Side-chain changes in a minibinder against a Paenibacillus apiarius PD(D/E)XK endonuclease domain-containing protein

Target sequence: MSLSQELQIGKAGEHLVCCDLITKGISAFLADQGLPYDVVIDDGVVGLKRVSVKTCTKKGSYGKAKEVYRFSLRSAKGACRAIRADSIDYVAFVFLDRRSVEYLPVSEITSPDGFLKQCIDFKSEGGTKYVIGKFSTI

Starting binder sequence: LEELFRELERIAAEGNDEEARGAINEGLSLYYRTSDPFVKAELRAILFNIKDEYPELAKGYEADLEEIAAEGRRELRQ

The two are predicted to dock like this:
């Protein structure tokens, strides 16, 4: 996959998140480039929230993890590749092949050092912690 | 250094307990020898991933893993 295709896929994921949230009655806006988050939302209850968007196009197998959607949460941004958990409120996980989105609060995916975990795996079916369909709302 | 990170990531995904023990030992050794905060942050991320994939093995490293976690939290307050 070329770099241009990766950027286009990421952009598609961001628009899908906005579309998903807006159709559920949540205002969603794309953020400027260079921020640790991609979307800003207003749920009308708690205030503005910062959302980082991670997009996966298909299932894969990664060693022991078979038929999973793997999302890398590390970023090569700035001086630190790990994203500070205090810079975002949610991560939106886009399953582009399914046209669906799952949301996790940052507290669920923070490592003991206060940065985001290295990666998160989702499965299509039950028997694991992160299952598609279980986290479809913020 | 990049080769080491790739090997540690491979071990997390598809290694065995012997490889994982070696990975934790080597990762912690490098962590304490380096002064580069970017290398330290990357090592923390990898070591916590290995901890999650090998939780029983990681019990033997609880003190070291907590120490490096605390260092990361102190870094965030700056």
């Amino acid at each position: 996959m070329s770099l241009s295709q990766e950027l286009q896929i990421g952009k598609a994921g961001e628009h899908l998140v906005c579309c998903d949230l807006i159709t559920k009655g949540i205002s969603a806006f794309l953020a400027d480039q260079g921020l640790p988050y991609d979307v800003v939302i207003d749920d009308g209850v708690v205030g503005l929230k910062r959302v980082s968007v991670k997009t996966c196009t298909k299932k894969g197998s990664y060693g022991k993890a078979k038929e999973v959607y793997r999302f890398s949460l590390r970023s090569a941004k700035g001086a630190c590749r790990a994203i500070r958990a205090d810079s975002i409120d949610y991560v939106a996980f886009v399953f582009l092949d399914r046209r669906s989105v799952e949301y996790l609060p940052v507290s669920e995916i923070t490592s003991p050092d206060g940065f985001l975990k290295q990666c998160i795996d989702f499965k299509s079916e039950g028997g694991t912690k992160y299952v598609i369909g279980k986290f479809s709302t913020i | 250094l990049e080769e080491l990170f790739r090997e540690l990531e491979r071990i997390a995904a598809e290694g065995n307990d012997e490889e994982a023990r070696g990975a934790i030992n080597e990762g912690l050794s490098l962590y304490y020898r380096t002064s580069d905060p970017f290398v330290k942050a990357e090592l923390r991320a990898i070591l916590f991933n290995i901890k999650d994939e090998y939780p029983e093995l990681a019990k033997g490293y609880e003190a070291d893993l907590e120490e490096i976690a605390a260092e990361g939290r102190r870094e965030l307050r700056q």

All structures and binding effects described here are computational predictions, and none was measured experimentally.

With Y54F in place, predicted binding is about the same as for the starting design, which remains the baseline. Binder Tyr54, in a loop, hydrogen-bonds to target Lys64, whereas phenylalanine lacks the hydroxyl and only grazes that lysine. The bond therefore seems to contribute little.

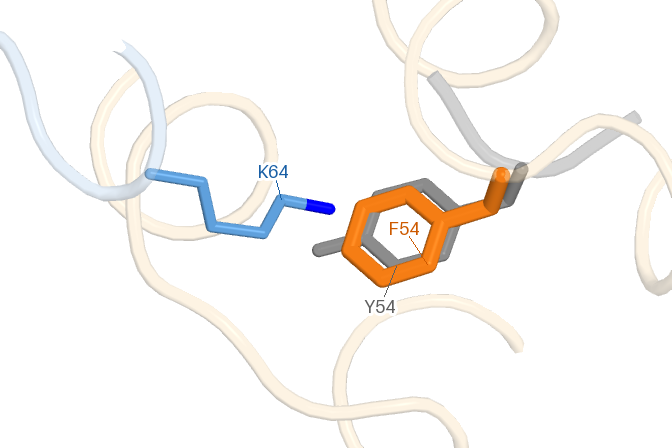
Y54F beside target Lys64, with the old side chain in gray, the new one in orange and target residues in blue. Only one of the repeated predictions is pictured each time, with dashes for its possible hydrogen bonds; a bond that most other predictions lack is treated as absent in the text.

Computationally, the variant carrying E42V and A69G binds far less well than the baseline. Binder Glu42, in helix 3, forms a salt bridge with target Arg74, and binder Ala69, in helix 4, rests against target Pro112. Valine removes the charge, while glycine removes the methyl group and tends to loosen helices. No reliable complex is obtained, and either change could be responsible.

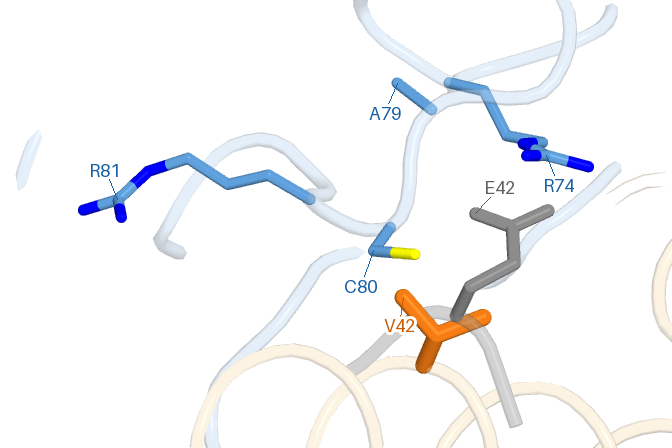
E42V with target Arg74, Ala79, Cys80 and Arg81.

The change A13Y neither helps nor hurts predicted binding and is not kept. Binder Ala13, in helix 1, makes a backbone-to-backbone hydrogen bond with target Lys64. Tyrosine instead lies against target Arg70 and Cys119, and binder Glu9 and Glu42 gain contacts with target Gln118 and Arg81, respectively. There is evidently room for a ring here, but no net benefit.

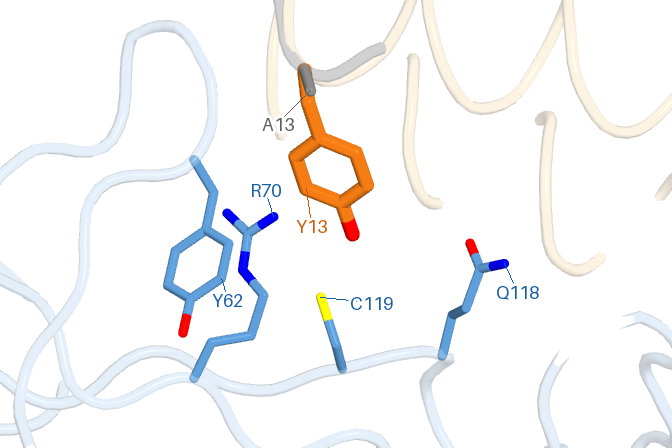
A13Y with target Tyr62, Arg70, Gln118 and Cys119.

With R44N and A45H together, predicted binding is much weaker than for the baseline. In helix 3, binder Arg44 packs against target Asp113 and pairs with its charge, while binder Ala45 sits just within reach of target Gln118. The variant has no dependable docking position. Asparagine cannot replace the salt bridge and histidine may crowd the surface, but these effects cannot be separated.

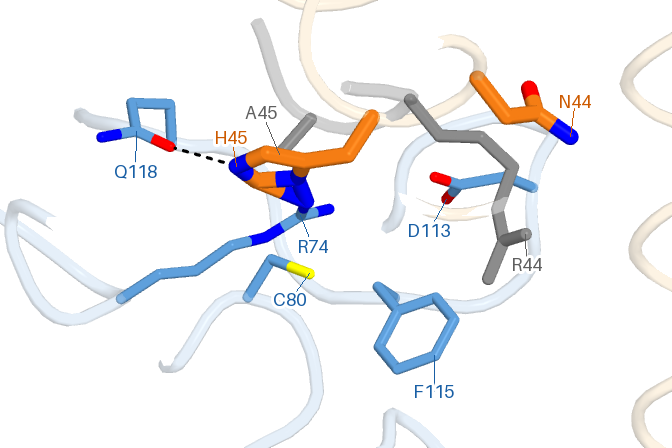
R44N and A45H with target Arg74, Cys80, Asp113, Phe115 and Gln118.

In the calculations, the binder carrying A41T and A45S compares favorably with the baseline and replaces it. Binder Ala41, in helix 3, has no stable target contact, whereas threonine reaches target Cys80 and Phe115. One turn along, binder Ser45 packs against target Gln118 and hydrogen-bonds to it. These modest enlargements plausibly fill gaps, though neither can be credited alone. The gain comes despite lost backbone hydrogen bonds from binder Ala13 to target Lys64 and from binder Arg73 to target Asp113.

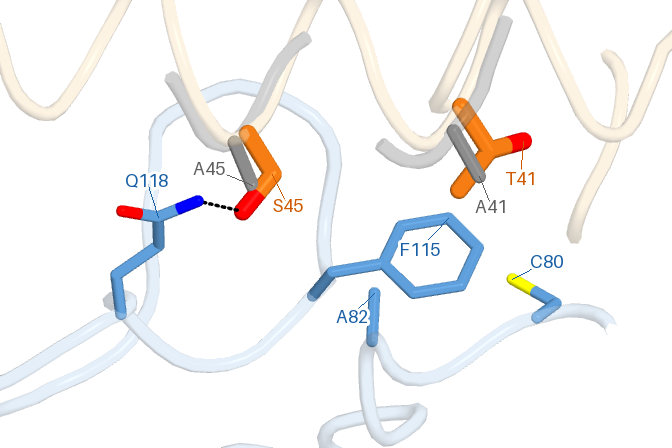
A41T and A45S with target Cys80, Ala82, Phe115 and Gln118.

The change F48D hurts predicted binding. Binder Phe48, in helix 3, covers Ser111, Pro112 and Asp113 of a target loop. Aspartate hydrogen-bonds to target Ser111 and forms a salt bridge with target Lys117, but gives up the rest of that packing, and binder Ser45 loses its bond to target Gln118. The new polar contacts apparently do not repay the loss of a broad nonpolar face.

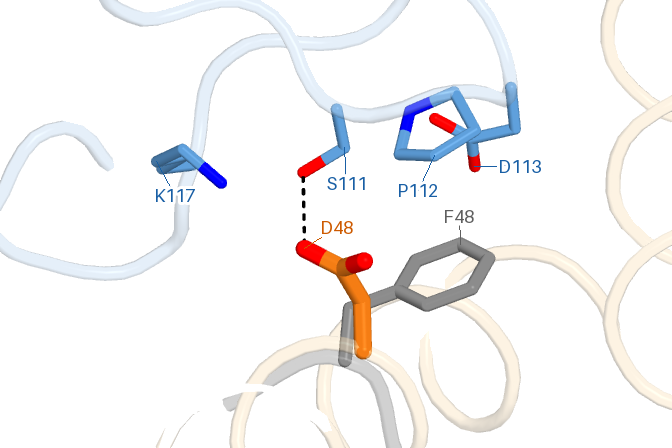
F48D with target Ser111, Pro112, Asp113 and Lys117.

With L76I, predicted binding is essentially unchanged, and leucine is retained. Near the end of helix 4, either residue packs against target Arg84, Gly114 and Phe115 and hydrogen-bonds to Arg84 through its backbone, so the two isomers seem interchangeable. Elsewhere, binder Glu14 comes to touch target Gly63, and the bond from binder Ser45 is lost.

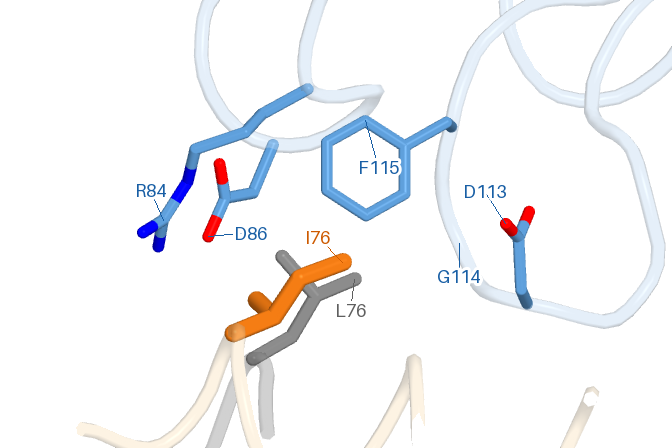
L76I with target Arg84, Asp86, Asp113, Gly114 and Phe115.

Computationally, the variant combining Y54K and L76I binds much more poorly than the baseline, and no trustworthy complex emerges. Because L76I alone is neutral, suspicion falls on Y54K. Binder Tyr54 makes only glancing contact with target Lys64 in this baseline, so little direct contact is at stake. More likely, a second lysine repels the target's, or the binder loop needs an aromatic ring to hold its shape.

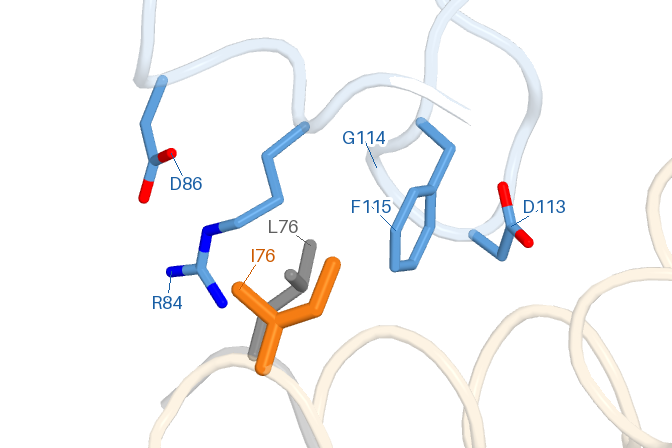
L76I, with the variant superimposed on the earlier design's pose, beside target Arg84, Asp86, Asp113, Gly114 and Phe115.

The single change E42S lowers predicted binding. The salt bridge from binder Glu42 to target Arg74 disappears, serine finds no lasting contact, and binder Thr41 no longer packs against target Cys80. This suggests that the position needs the reach and negative charge of glutamate, consistent with the earlier result for the variant containing E42V.

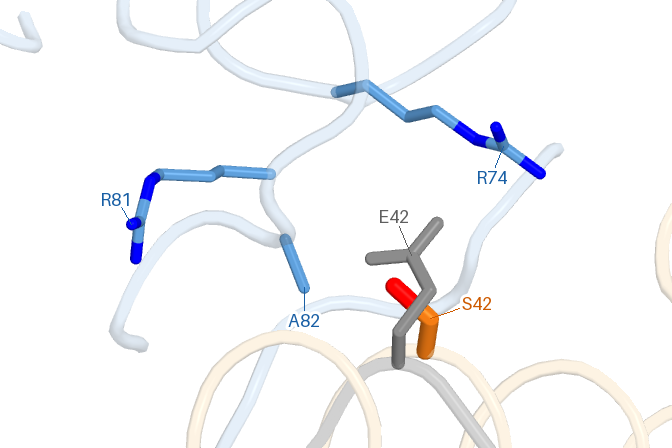
E42S with target Arg74, Arg81 and Ala82.

With S45A and F48Y in place, predicted binding is weaker than for the baseline. Alanine at binder position 45 cannot make serine's hydrogen bond and merely brushes target Arg74 and Gln118. Tyrosine at binder position 48 keeps the packing on target Pro112 but not on Ser111 or Asp113, perhaps because its hydroxyl displaces the ring. Either loss could account for the result.

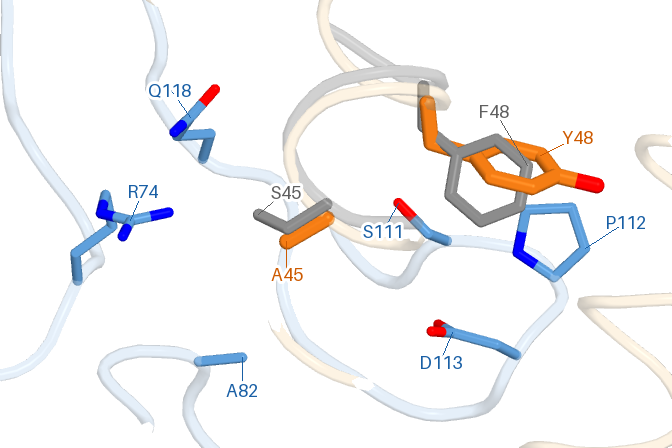
S45A and F48Y with target Arg74, Ala82, Ser111, Pro112, Asp113 and Gln118.

The binder carrying F48M, E53M and L76H is computed to bind far less well than the baseline, with no well-defined placement on the target. Binder Glu53, in helix 3, has no persistent contact at this stage. The other changes affect both sides of one target loop: flexible methionine replaces the ring lying on target Pro112, and polar histidine replaces the leucine against target Gly114 and Phe115. Poorer packing is plausible, but no single change can be blamed.

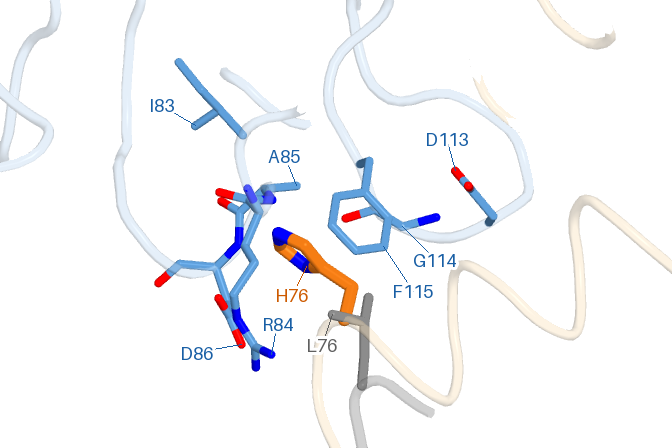
L76H, with the variant superimposed on the earlier design's pose, beside target Arg84, Gly114, Phe115 and their neighbors.

The change Y54W improves predicted binding and enters the baseline. Where binder Tyr54 only skims target Lys64, tryptophan packs against it. A large aromatic face suits both the hydrocarbon stem and the positive charge of lysine, which may explain why tryptophan helps while phenylalanine only matches tyrosine. The backbone of binder Ala13 also gains a hydrogen bond to target Arg70, while binder Ser45 loses its bond to target Gln118.

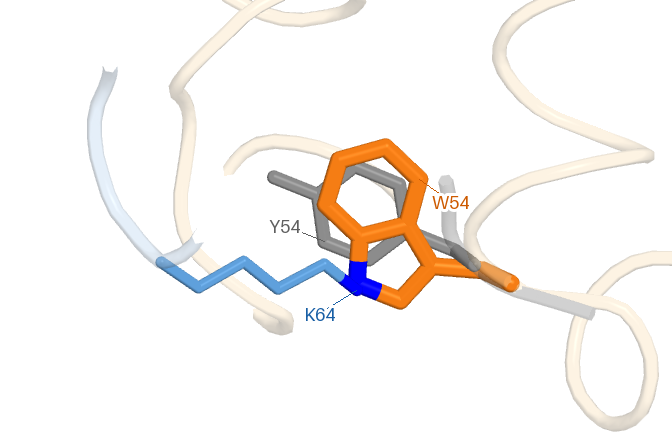
Y54W beside target Lys64.

With F38D, predicted binding is stronger than for the baseline, and the change is carried forward. Binder Phe38, early in helix 3, packs against target Ala79 and Cys80. Aspartate keeps only the Cys80 contact, which binder Glu42 now shares. The contacts do not clearly explain the gain, although a negative charge may suit a loop containing target Arg74, Arg81 and Arg84.

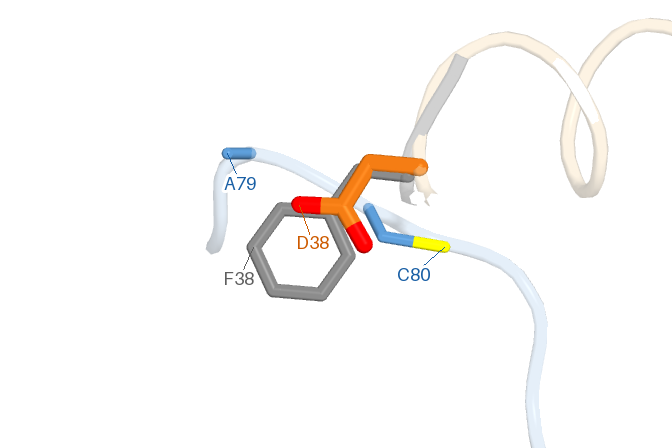
F38D with target Ala79 and Cys80.

Computationally, the variant carrying E42L and E53W compares very unfavorably with the baseline. Binder Glu42 by now bridges to target Arg74, touches Cys80 and hydrogen-bonds to the backbone of Arg81 and Ala82; leucine only packs against Arg74. Binder Glu53 packs against target Lys64 and bonds to it through the backbone, whereas tryptophan just grazes target Asp121. Binder Ala13, Glu14 and Asp38 lose contacts too, although Ser45 regains its hydrogen bond. Given the E42S result, the missing carboxylate at 42 probably contributes, but E53W may as well.

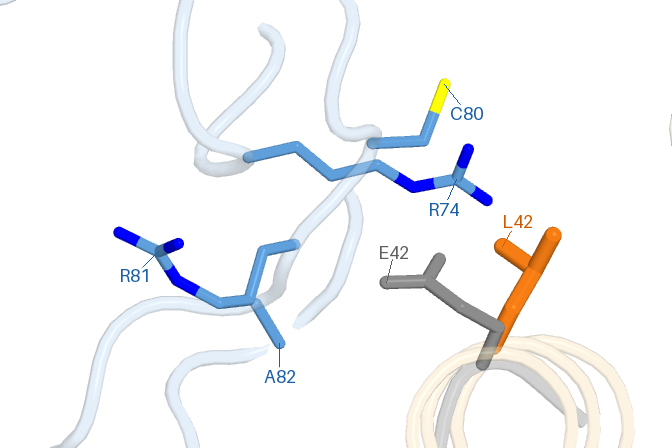
E42L with target Arg74, Cys80, Arg81 and Ala82.

Together, F48M and R73L sharply reduce predicted binding, leaving no credible complex. Binder Arg73, in helix 4, hydrogen-bonds to the backbone of target Pro112 and packs against target Asp113, and binder Phe48 covers the same residues. A leucine side chain cannot make that bond, and methionine lacks a flat ring. Both variants containing F48M fare badly, but neither isolates it.

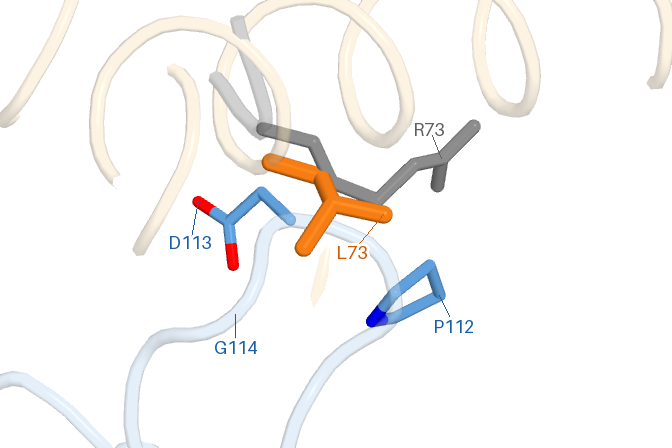
R73L, with the variant superimposed on the earlier design's pose, beside target Pro112, Asp113 and Gly114.

With A13Q, predicted binding stays level with the baseline, which keeps alanine. Glutamine preserves the backbone hydrogen bond to target Arg70 and adds a bond to target Gln118, as does binder Ser45. Such bonds may do little more than replace bonds to water.

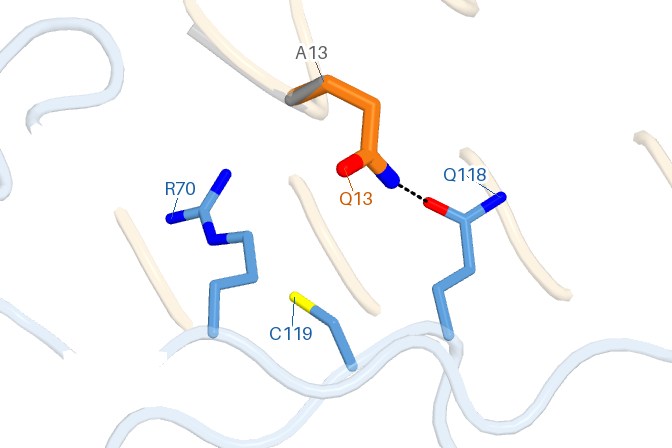
A13Q with target Arg70, Gln118 and Cys119.

In the calculations, the binder carrying R44F and S45V binds much less well than the baseline and has no reliable docking position. Phenylalanine cannot form the salt bridge from binder Arg44 to target Asp113, and valine puts a branched, nonpolar group beside target Gln118. As with R44N and A45H, lost charge pairing and added bulk are confounded.

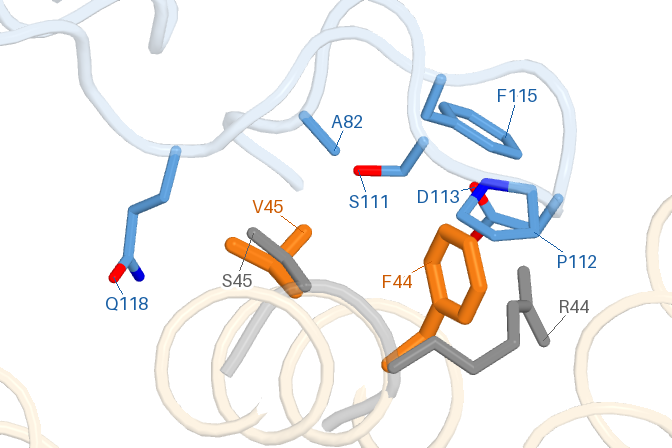
R44F and S45V with target Ala82, Ser111, Pro112, Asp113, Phe115 and Gln118.

The combination of A13D, E26L and N49Y improves predicted binding and becomes the baseline. Binder Asp13 keeps the backbone bond to target Arg70 and adds a salt bridge to it, which neither tyrosine nor glutamine can offer. In helix 3, binder Asn49 hydrogen-bonds to target Gln118; tyrosine instead bonds to target Arg70 and packs against Gln118 and Cys119. Binder Ser45 recovers its bond to target Gln118, while binder position 26, in helix 2, has no steady target contact before or after. The convergence on target Arg70 is a plausible explanation, but the individual contributions are unresolved.

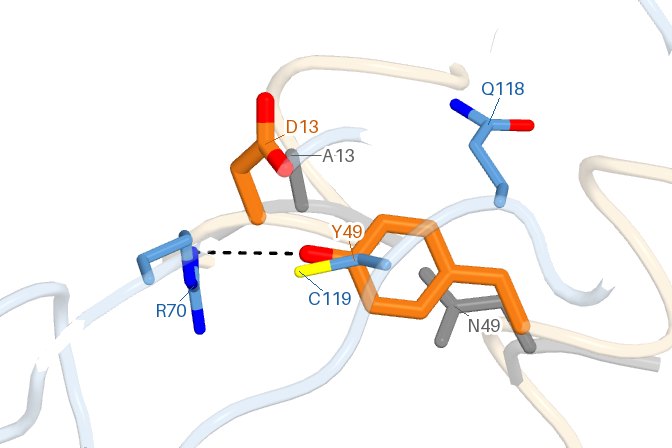
A13D and N49Y with target Arg70, Gln118 and Cys119.

This last variant is the best overall. It carries A13D, E26L, F38D, A41T, A45S, N49Y and Y54W, has a confidently modelled interface, and is predicted to bind far better than the starting design.

Final binder sequence: LEELFRELERIADEGNDEEARGAINLGLSLYYRTSDPDVKTELRSILFYIKDEWPELAKGYEADLEEIAAEGRRELRQ

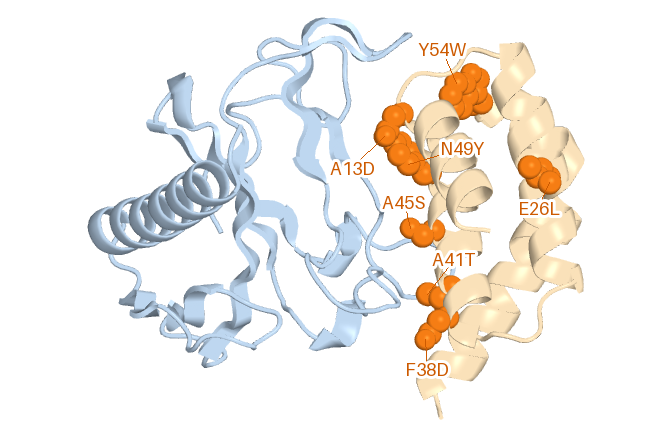
The final complex, with the target in pale blue, the binder in pale orange and side chains that differ from the start as orange spheres.

The predictions favor a binder that meets this largely basic surface with well-placed acidic residues. The clearest case is binder Glu42 against target Arg74, which also pairs with binder Glu9. Binder Asp38 near target Cys80 is favored over phenylalanine, and the final model pairs binder Asp13 with target Arg70 and binder Asp52 with target Lys117.

The target loop from Ser111 to Phe115 appears to need packing and a positive partner for Asp113. The binder supplies these with phenylalanine at 48, leucine or isoleucine at 76, alanine at 69 and arginines at 44 and 73, although the last three are only changed in combinations. Small hydroxyl-bearing residues at binder positions 41 and 45 fit against target Cys80, Phe115 and Gln118. Aromatic residues suit binder position 54, preferably tryptophan against target Lys64, and probably position 49, where tyrosine reaches target Arg70.

The predictions argue against removing the carboxylate at binder position 42, trading the ring at 48 for a charge, or placing lysine at 54. Replacing Arg44 while enlarging residue 45 is also disfavored. An extra hydrogen bond does not by itself ensure better predicted binding, particularly when it comes at the expense of packing.